The target is primosomal replication protein N from Betaproteobacteria.

Target sequence: MNKLVLQAEVVQIEPLRYTPAGIPLLSVVLRHVSEQVEAGMKRKVECEVNAVILGDLAKKNIPQGLEIGSHIQASGFLAKRSLKSTQLVMHINNIDHISD

Starting minibinder sequence: SSLEEIRALGKEIFDANGNVKPDAEEKYASAAGKEKILEAFAEIVRMYKEAEENGEDPDIYEAAQMYGEYFYVNVLGGDPEELEKFVDDYLAAQ

Co-folded model of the target and the binder:
Amino acid sequence: MNKLVLQAEVVQIEPLRYTPAGIPLLSVVLRHVSEQVEAGMKRKVECEVNAVILGDLAKKNIPQGLEIGSHIQASGFLAKRSLKSTQLVMHINNIDHISD
Amino acid sequence: SSLEEIRALGKEIFDANGNVKPDAEEKYASAAGKEKILEAFAEIVRMYKEAEENGEDPDIYEAAQMYGEYFYVNVLGGDPEELEKFVDDYLAAQ
């Protein structure tokens, strides 16, 4: 199983681009803030996650109001940025907007 | 150029929605076809590395690797260990 669900704010979004094969792609940066209990300690967690959206979902999200400042619940999976890379990227396959 | 060749190959295999075209498996199922896919995949990995080294955004090459790996492994039944070895050899020869 490789599934990630993250509640976050969109803090960066690049213009729609295309892979060499012509598949639409959006690159976003998600900022997550939460409070977690770890080893009996309560701590604030803050991180930024690089994410990509591919295919029809990439085309739909601009018309559906995905923009900087959007609060979303993103679902997807983690993958390496390249063969042999130690860097990860989140591939988003579902977005739900969170009401303010 | 190698990018133009990869674009042409990608358009033969994938439609604009990223779905595999009906005849793509048949076109590339032979040993020669599989080798062409391996070479294209390895070149995409090289282009990713070049983009990263030049401070360029490599996301389009990351995505292309995912589609290339999917086609080689899941559609053509290629061995993921052979894919990795091929890429290693390809990059070492550069």

Every structure and outcome described here is a computational prediction, not a measurement.

The first trial pairs Q65E with M66F in binder helix 4, and the design is far superior to the start by the score. Like the glutamine, E65 rests against target S82 and hydrogen-bonds to it and to the backbone of L83. Binder F66 takes over the methionine's place against target F77 and H91, while binder I6, F14 and I60 gain contacts with target P20, I23 and L25, respectively. A rigid ring may suit the aromatic patch, and a carboxylate may accept hydrogen bonds more readily, but neither edit is isolated. Both enter the reference, the running best on which each trial builds.

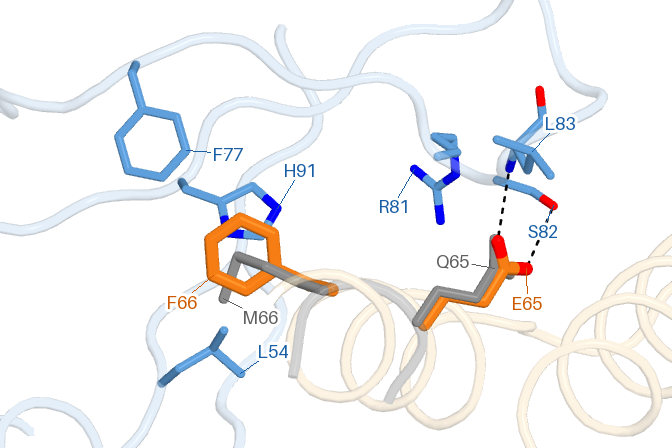
Q65E and M66F near target F77, S82, L83 and H91, with old side chains gray, new ones orange and target residues blue. Throughout, dashed lines are the polar contacts of just the one model drawn; the description keeps to bonds found in a majority of the models.

The second trial, D59M with I60S, comes out far behind the reference in the prediction. In the reference, D59 on helix 4 hydrogen-bonds to target S27, touches V52 and forms a salt bridge with R81, while binder I60 lies against target R17 and L25. The edited binder cannot be placed reliably, so the loss of either set of contacts could be responsible.

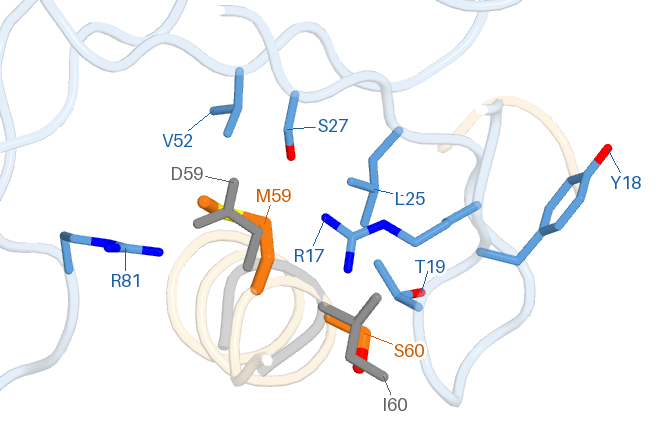
D59M and I60S near target R17, L25, S27 and R81.

With F41I and V45F in helix 3, the third trial is far inferior by the score. Binder F41 originally leans on target L83, and V45 only grazes target residues 82–84. No dependable complex emerges after the edits. Removing one ring may leave a gap and adding another may crowd the site, but the effects cannot be separated.

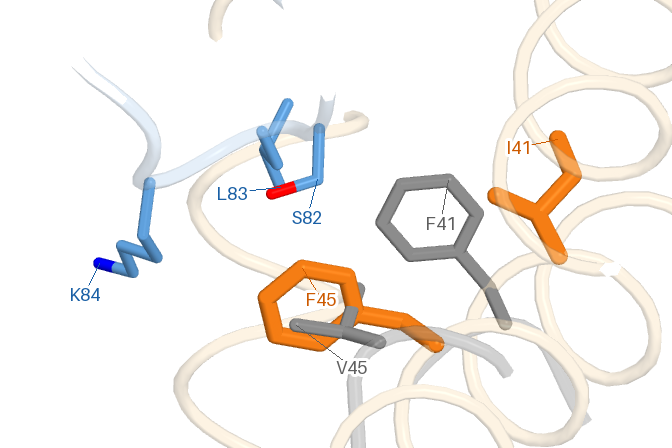
F41I and V45F beside target S82, L83 and K84.

The fourth trial combines D59V with E81A and comes out ahead in the prediction. Binder V59 gives up the aspartate's polar links to target S27 and R81 and settles against L25. Binder R7 and N17 gain hydrogen bonds to the target's P20 backbone and K59, respectively, and I60 shifts from target R17 to Y18, although binder E62 loses target V89 and H91. Binder position 81, in helix 5, has no lasting target contact with either side chain, so hydrophobic packing by valine is the likelier, though unproven, cause. Both edits are carried forward.

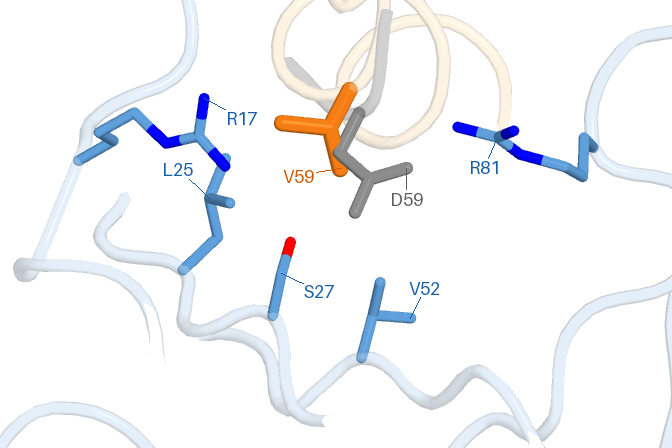
D59V among target L25, S27, V52 and R81.

E35K, the fifth trial, is about level with the reference by the score. Neither side chain at this helix 3 position engages the target steadily, which probably explains why reversing the charge matters so little. The edit is not retained.

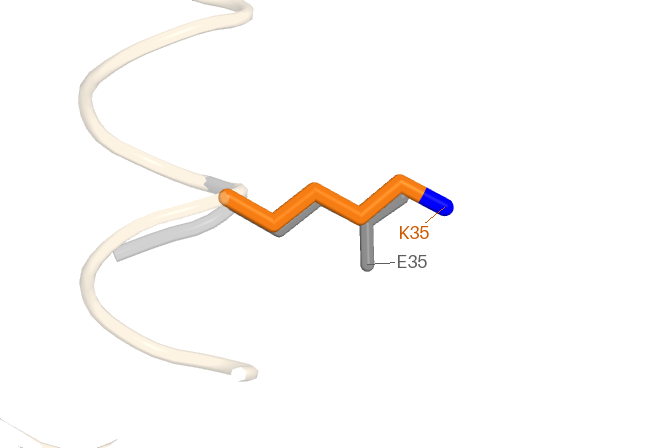
E35K, with no target residue close enough to draw.

In the sixth trial, I60S alone comes out far behind in the prediction. The isoleucine contacts target Y18 in the reference, whereas the serine variant has no well-defined binding position. A small polar group apparently cannot replace this hydrophobic bulk, which may also account for the second trial.

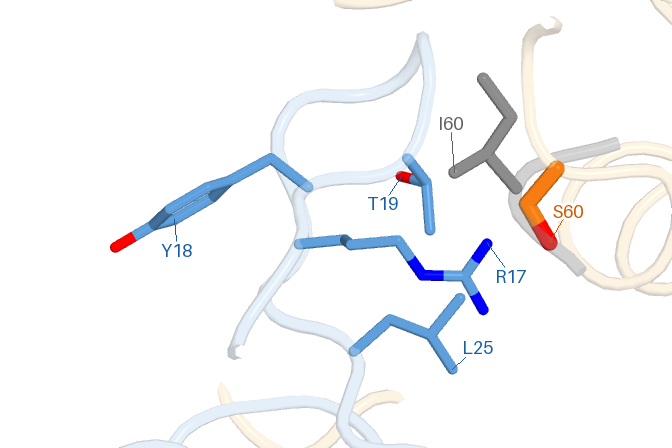
I60S beside target R17, Y18, T19 and L25.

The seventh trial introduces Y67Q in helix 4 and is far inferior by the score. Tyrosine covers target I23 and L54; glutamine keeps I23 and hydrogen-bonds to target T19, but leaves L54. The hydrogen bonds from binder R7 and N17 also disappear. Even with new packing by binder A63 and A64, a polar contact seems a poor exchange for a broad ring on this nonpolar surface.

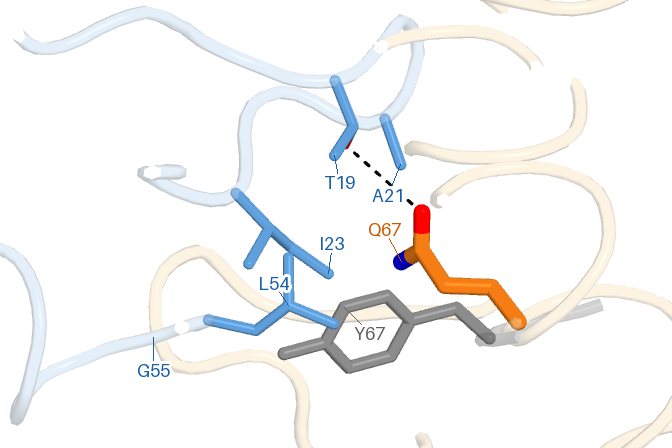
Y67Q near target T19, I23 and L54.

V59Q puts the eighth trial behind the reference in the prediction. Glutamine hydrogen-bonds to target R17 and S27 in place of valine's packing against L25, while binder R7 loses its backbone hydrogen bond and I60 parts from target Y18. Together with the earlier replacement of aspartate, this suggests that nonpolar contact is worth more here than polar bonds, which must compete with water.

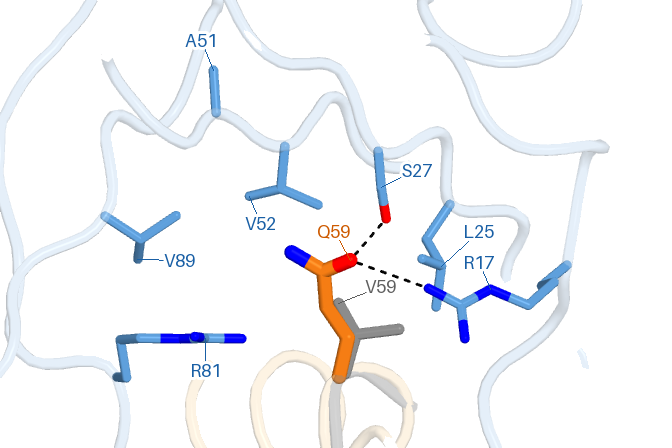
V59Q among target R17, L25 and S27.

The ninth trial, F66M with E84L, is far inferior by the score. In the reference, binder F66 sits against target L54, F77 and H91, and E84 in helix 5 touches target L83. The variant's placement is too uncertain to assign contacts. The result fits a preference for phenylalanine at binder position 66, although E84L may contribute.

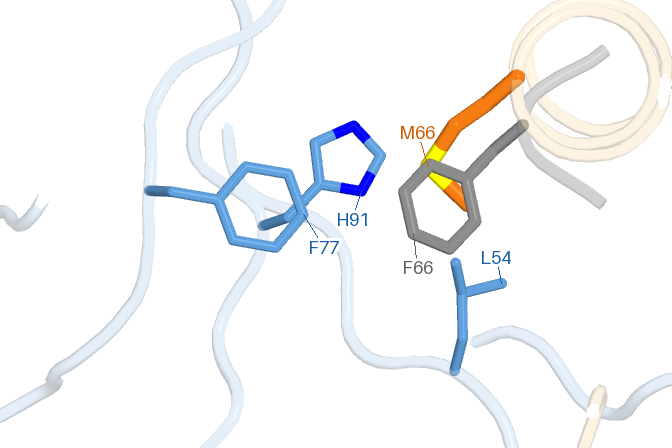
F66M facing target L54, F77 and H91.

The tenth trial makes the edit Y48V in helix 3 and comes out ahead in the prediction. Tyrosine lies against target R81 and S82, whereas valine only brushes S82. Elsewhere, binder I60 regains target R17 and binder Y61 meets target P20. The reduced local contact does not itself explain the gain, but a smaller side chain may let helix 4 seat more favorably. Y48V joins the reference.

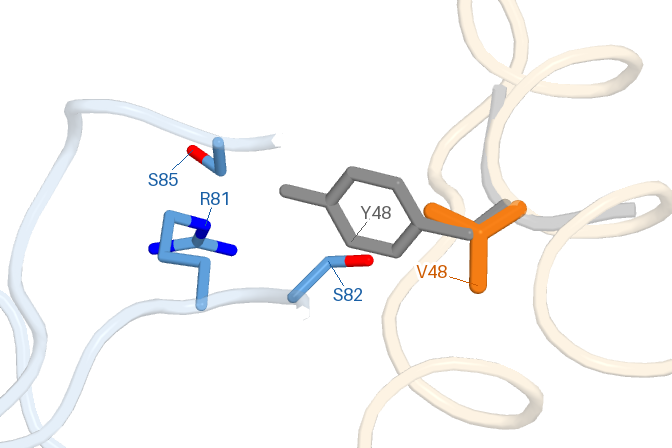
Y48V near target R81, S82 and S85.

E65K leaves the eleventh trial far inferior by the score. The glutamate hydrogen-bonds to target S82 and the L83 backbone, and with lysine no credible bound arrangement is found. Lysine's side chain cannot accept hydrogen bonds, and its positive charge is probably unwelcome on a target loop bearing R81 and K84.

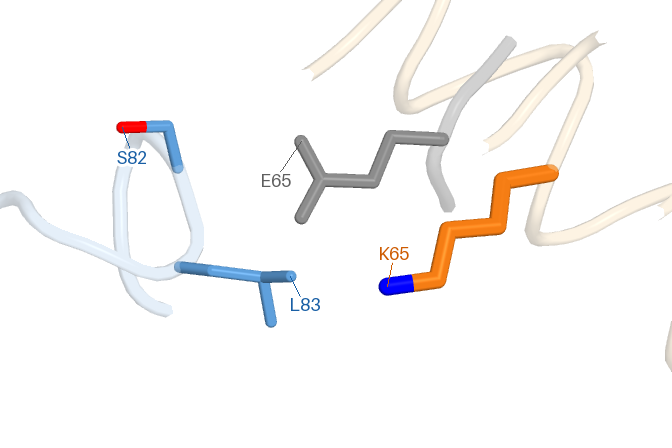
E65K beside target S82 and L83.

The twelfth trial joins E62K to E84V and comes out far behind in the prediction. Binder E62, on helix 4, forms a salt bridge with target R81 in the reference, and binder E84 contacts target L83. The edited design does not dock convincingly. Repulsion between lysine and arginine is a plausible cause, but a role for E84V cannot be excluded.

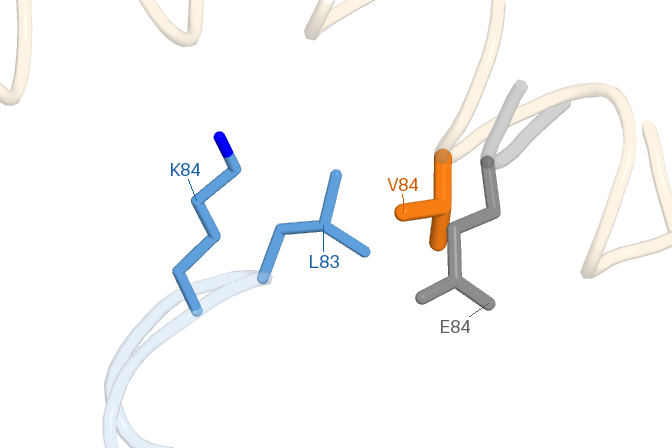
E84V next to target L83 and K84.

In the thirteenth trial, A64T in helix 4 is inferior by the score. Alanine and threonine alike only skim target T19 and P20, but binder I60 loses target Y18 and binder Y61 loses target P20. The branched side chain may nudge its neighbors out of place.

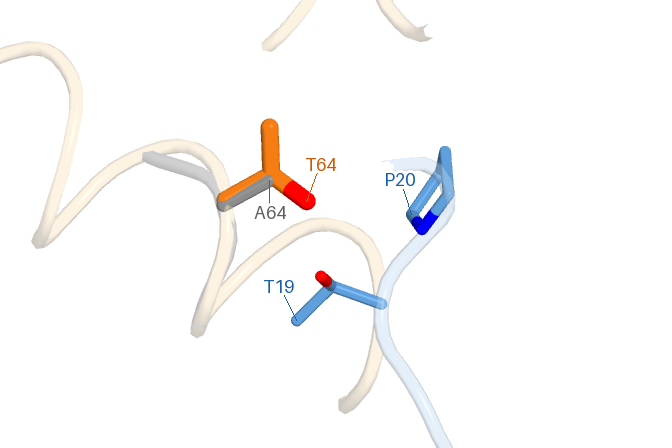
A64T opposite target T19 and P20.

G10L and E65Y together put the fourteenth trial far behind in the prediction. In helix 1, leucine presses on target P20 and A21, where glycine scarcely reaches A21. Binder Y65 touches target L83 but lacks the glutamate's hydrogen bonds. Binder L3, F14 and N17 also lose their links to target P20, I23 and K59, respectively. Both a displaced helix 1 and the missing bonds at position 65 could contribute.

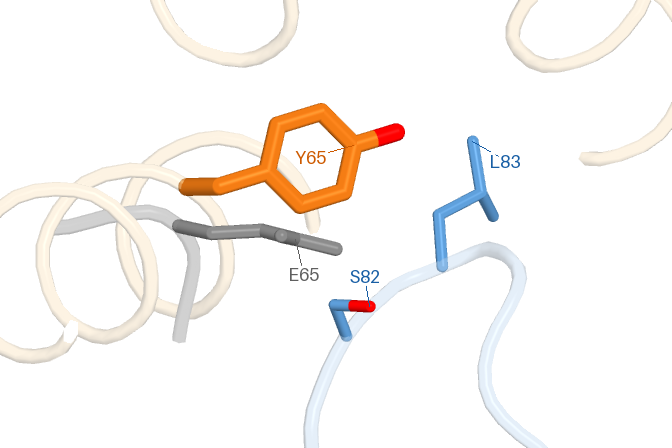
E65Y beside target S82 and L83.

The fifteenth trial, G10L with N17D, is far inferior by the score. The asparagine, in a binder loop, touches target D56 and hydrogen-bonds to K59; aspartate holds neither, perhaps because D56 repels it. Binder L10 meets target A21, and binder L3 again loses target P20, while I60 leaves target Y18 and L25. The recurring loss at L3 hints that leucine acts as a wedge, though G10L is not tested alone.

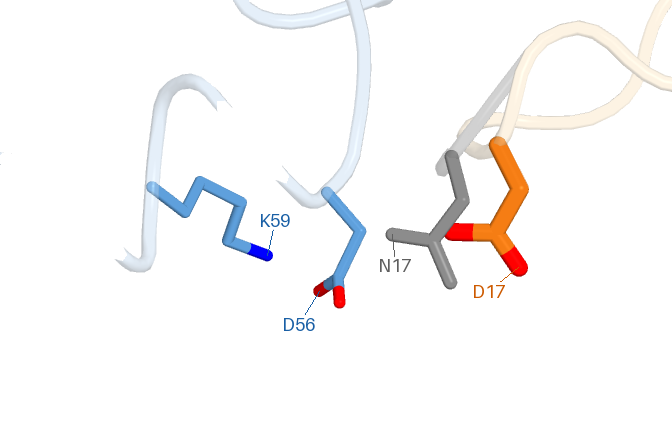
N17D near target D56 and K59.

With E65W, the sixteenth trial comes out far behind in the prediction. The glutamate that bonds to target S82 and the L83 backbone is gone, and no trustworthy complex remains. Tryptophan is bulky and lacks an accepting oxygen, so this result, like those for lysine and tyrosine, suggests that the site needs a slender hydrogen-bond acceptor.

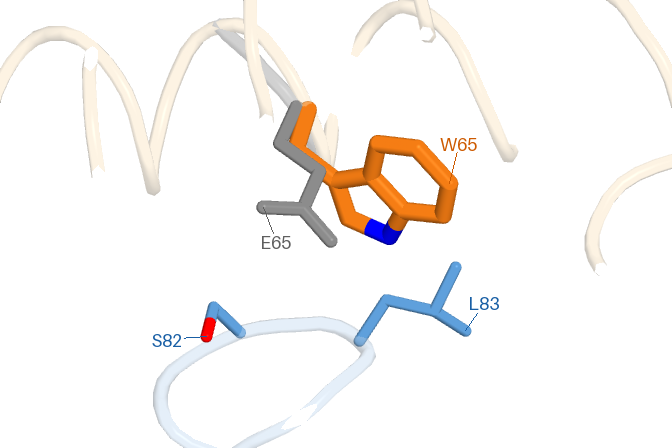
E65W beside target S82 and L83.

The best design overall is that of the tenth trial, carrying Y48V, D59V, Q65E, M66F and E81A. It is far superior to the start by the score, and its interface is predicted with confidence.

Final sequence: SSLEEIRALGKEIFDANGNVKPDAEEKYASAAGKEKILEAFAEIVRMVKEAEENGEDPVIYEAAEFYGEYFYVNVLGGDPAELEKFVDDYLAAQ

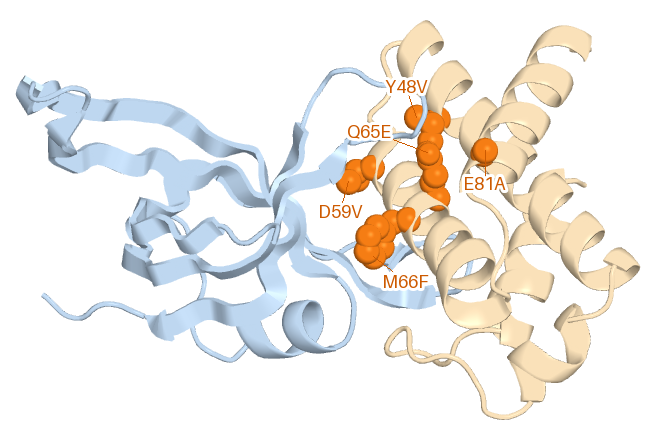
The whole final complex, with the target pale blue, the binder pale orange and side chains that differ from the start as orange spheres.

Against this target, the predictions favor an interface carried by binder helix 4. Its nonpolar side chains are V59 against target L25, I60 against target R17, Y18 and L25, and Y67 over target I23 and L54. An aromatic F66 against target L54, F77 and H91 also appears favorable, though that evidence comes from paired edits. Acidic side chains suit the target's basic 81–84 loop: binder E65 bonds to S82 and the L83 backbone, while binder E62 and D88 pair with target R81 and K84.

Around this core, the predictions prefer valine to tyrosine at binder position 48 and alanine to threonine at 64. Less certainly, they support keeping binder G10, N17, F41 and V45. They disfavor polar replacements at binder positions 59, 60 and 67, even where new hydrogen bonds form, and positive or bulky aromatic side chains at 65.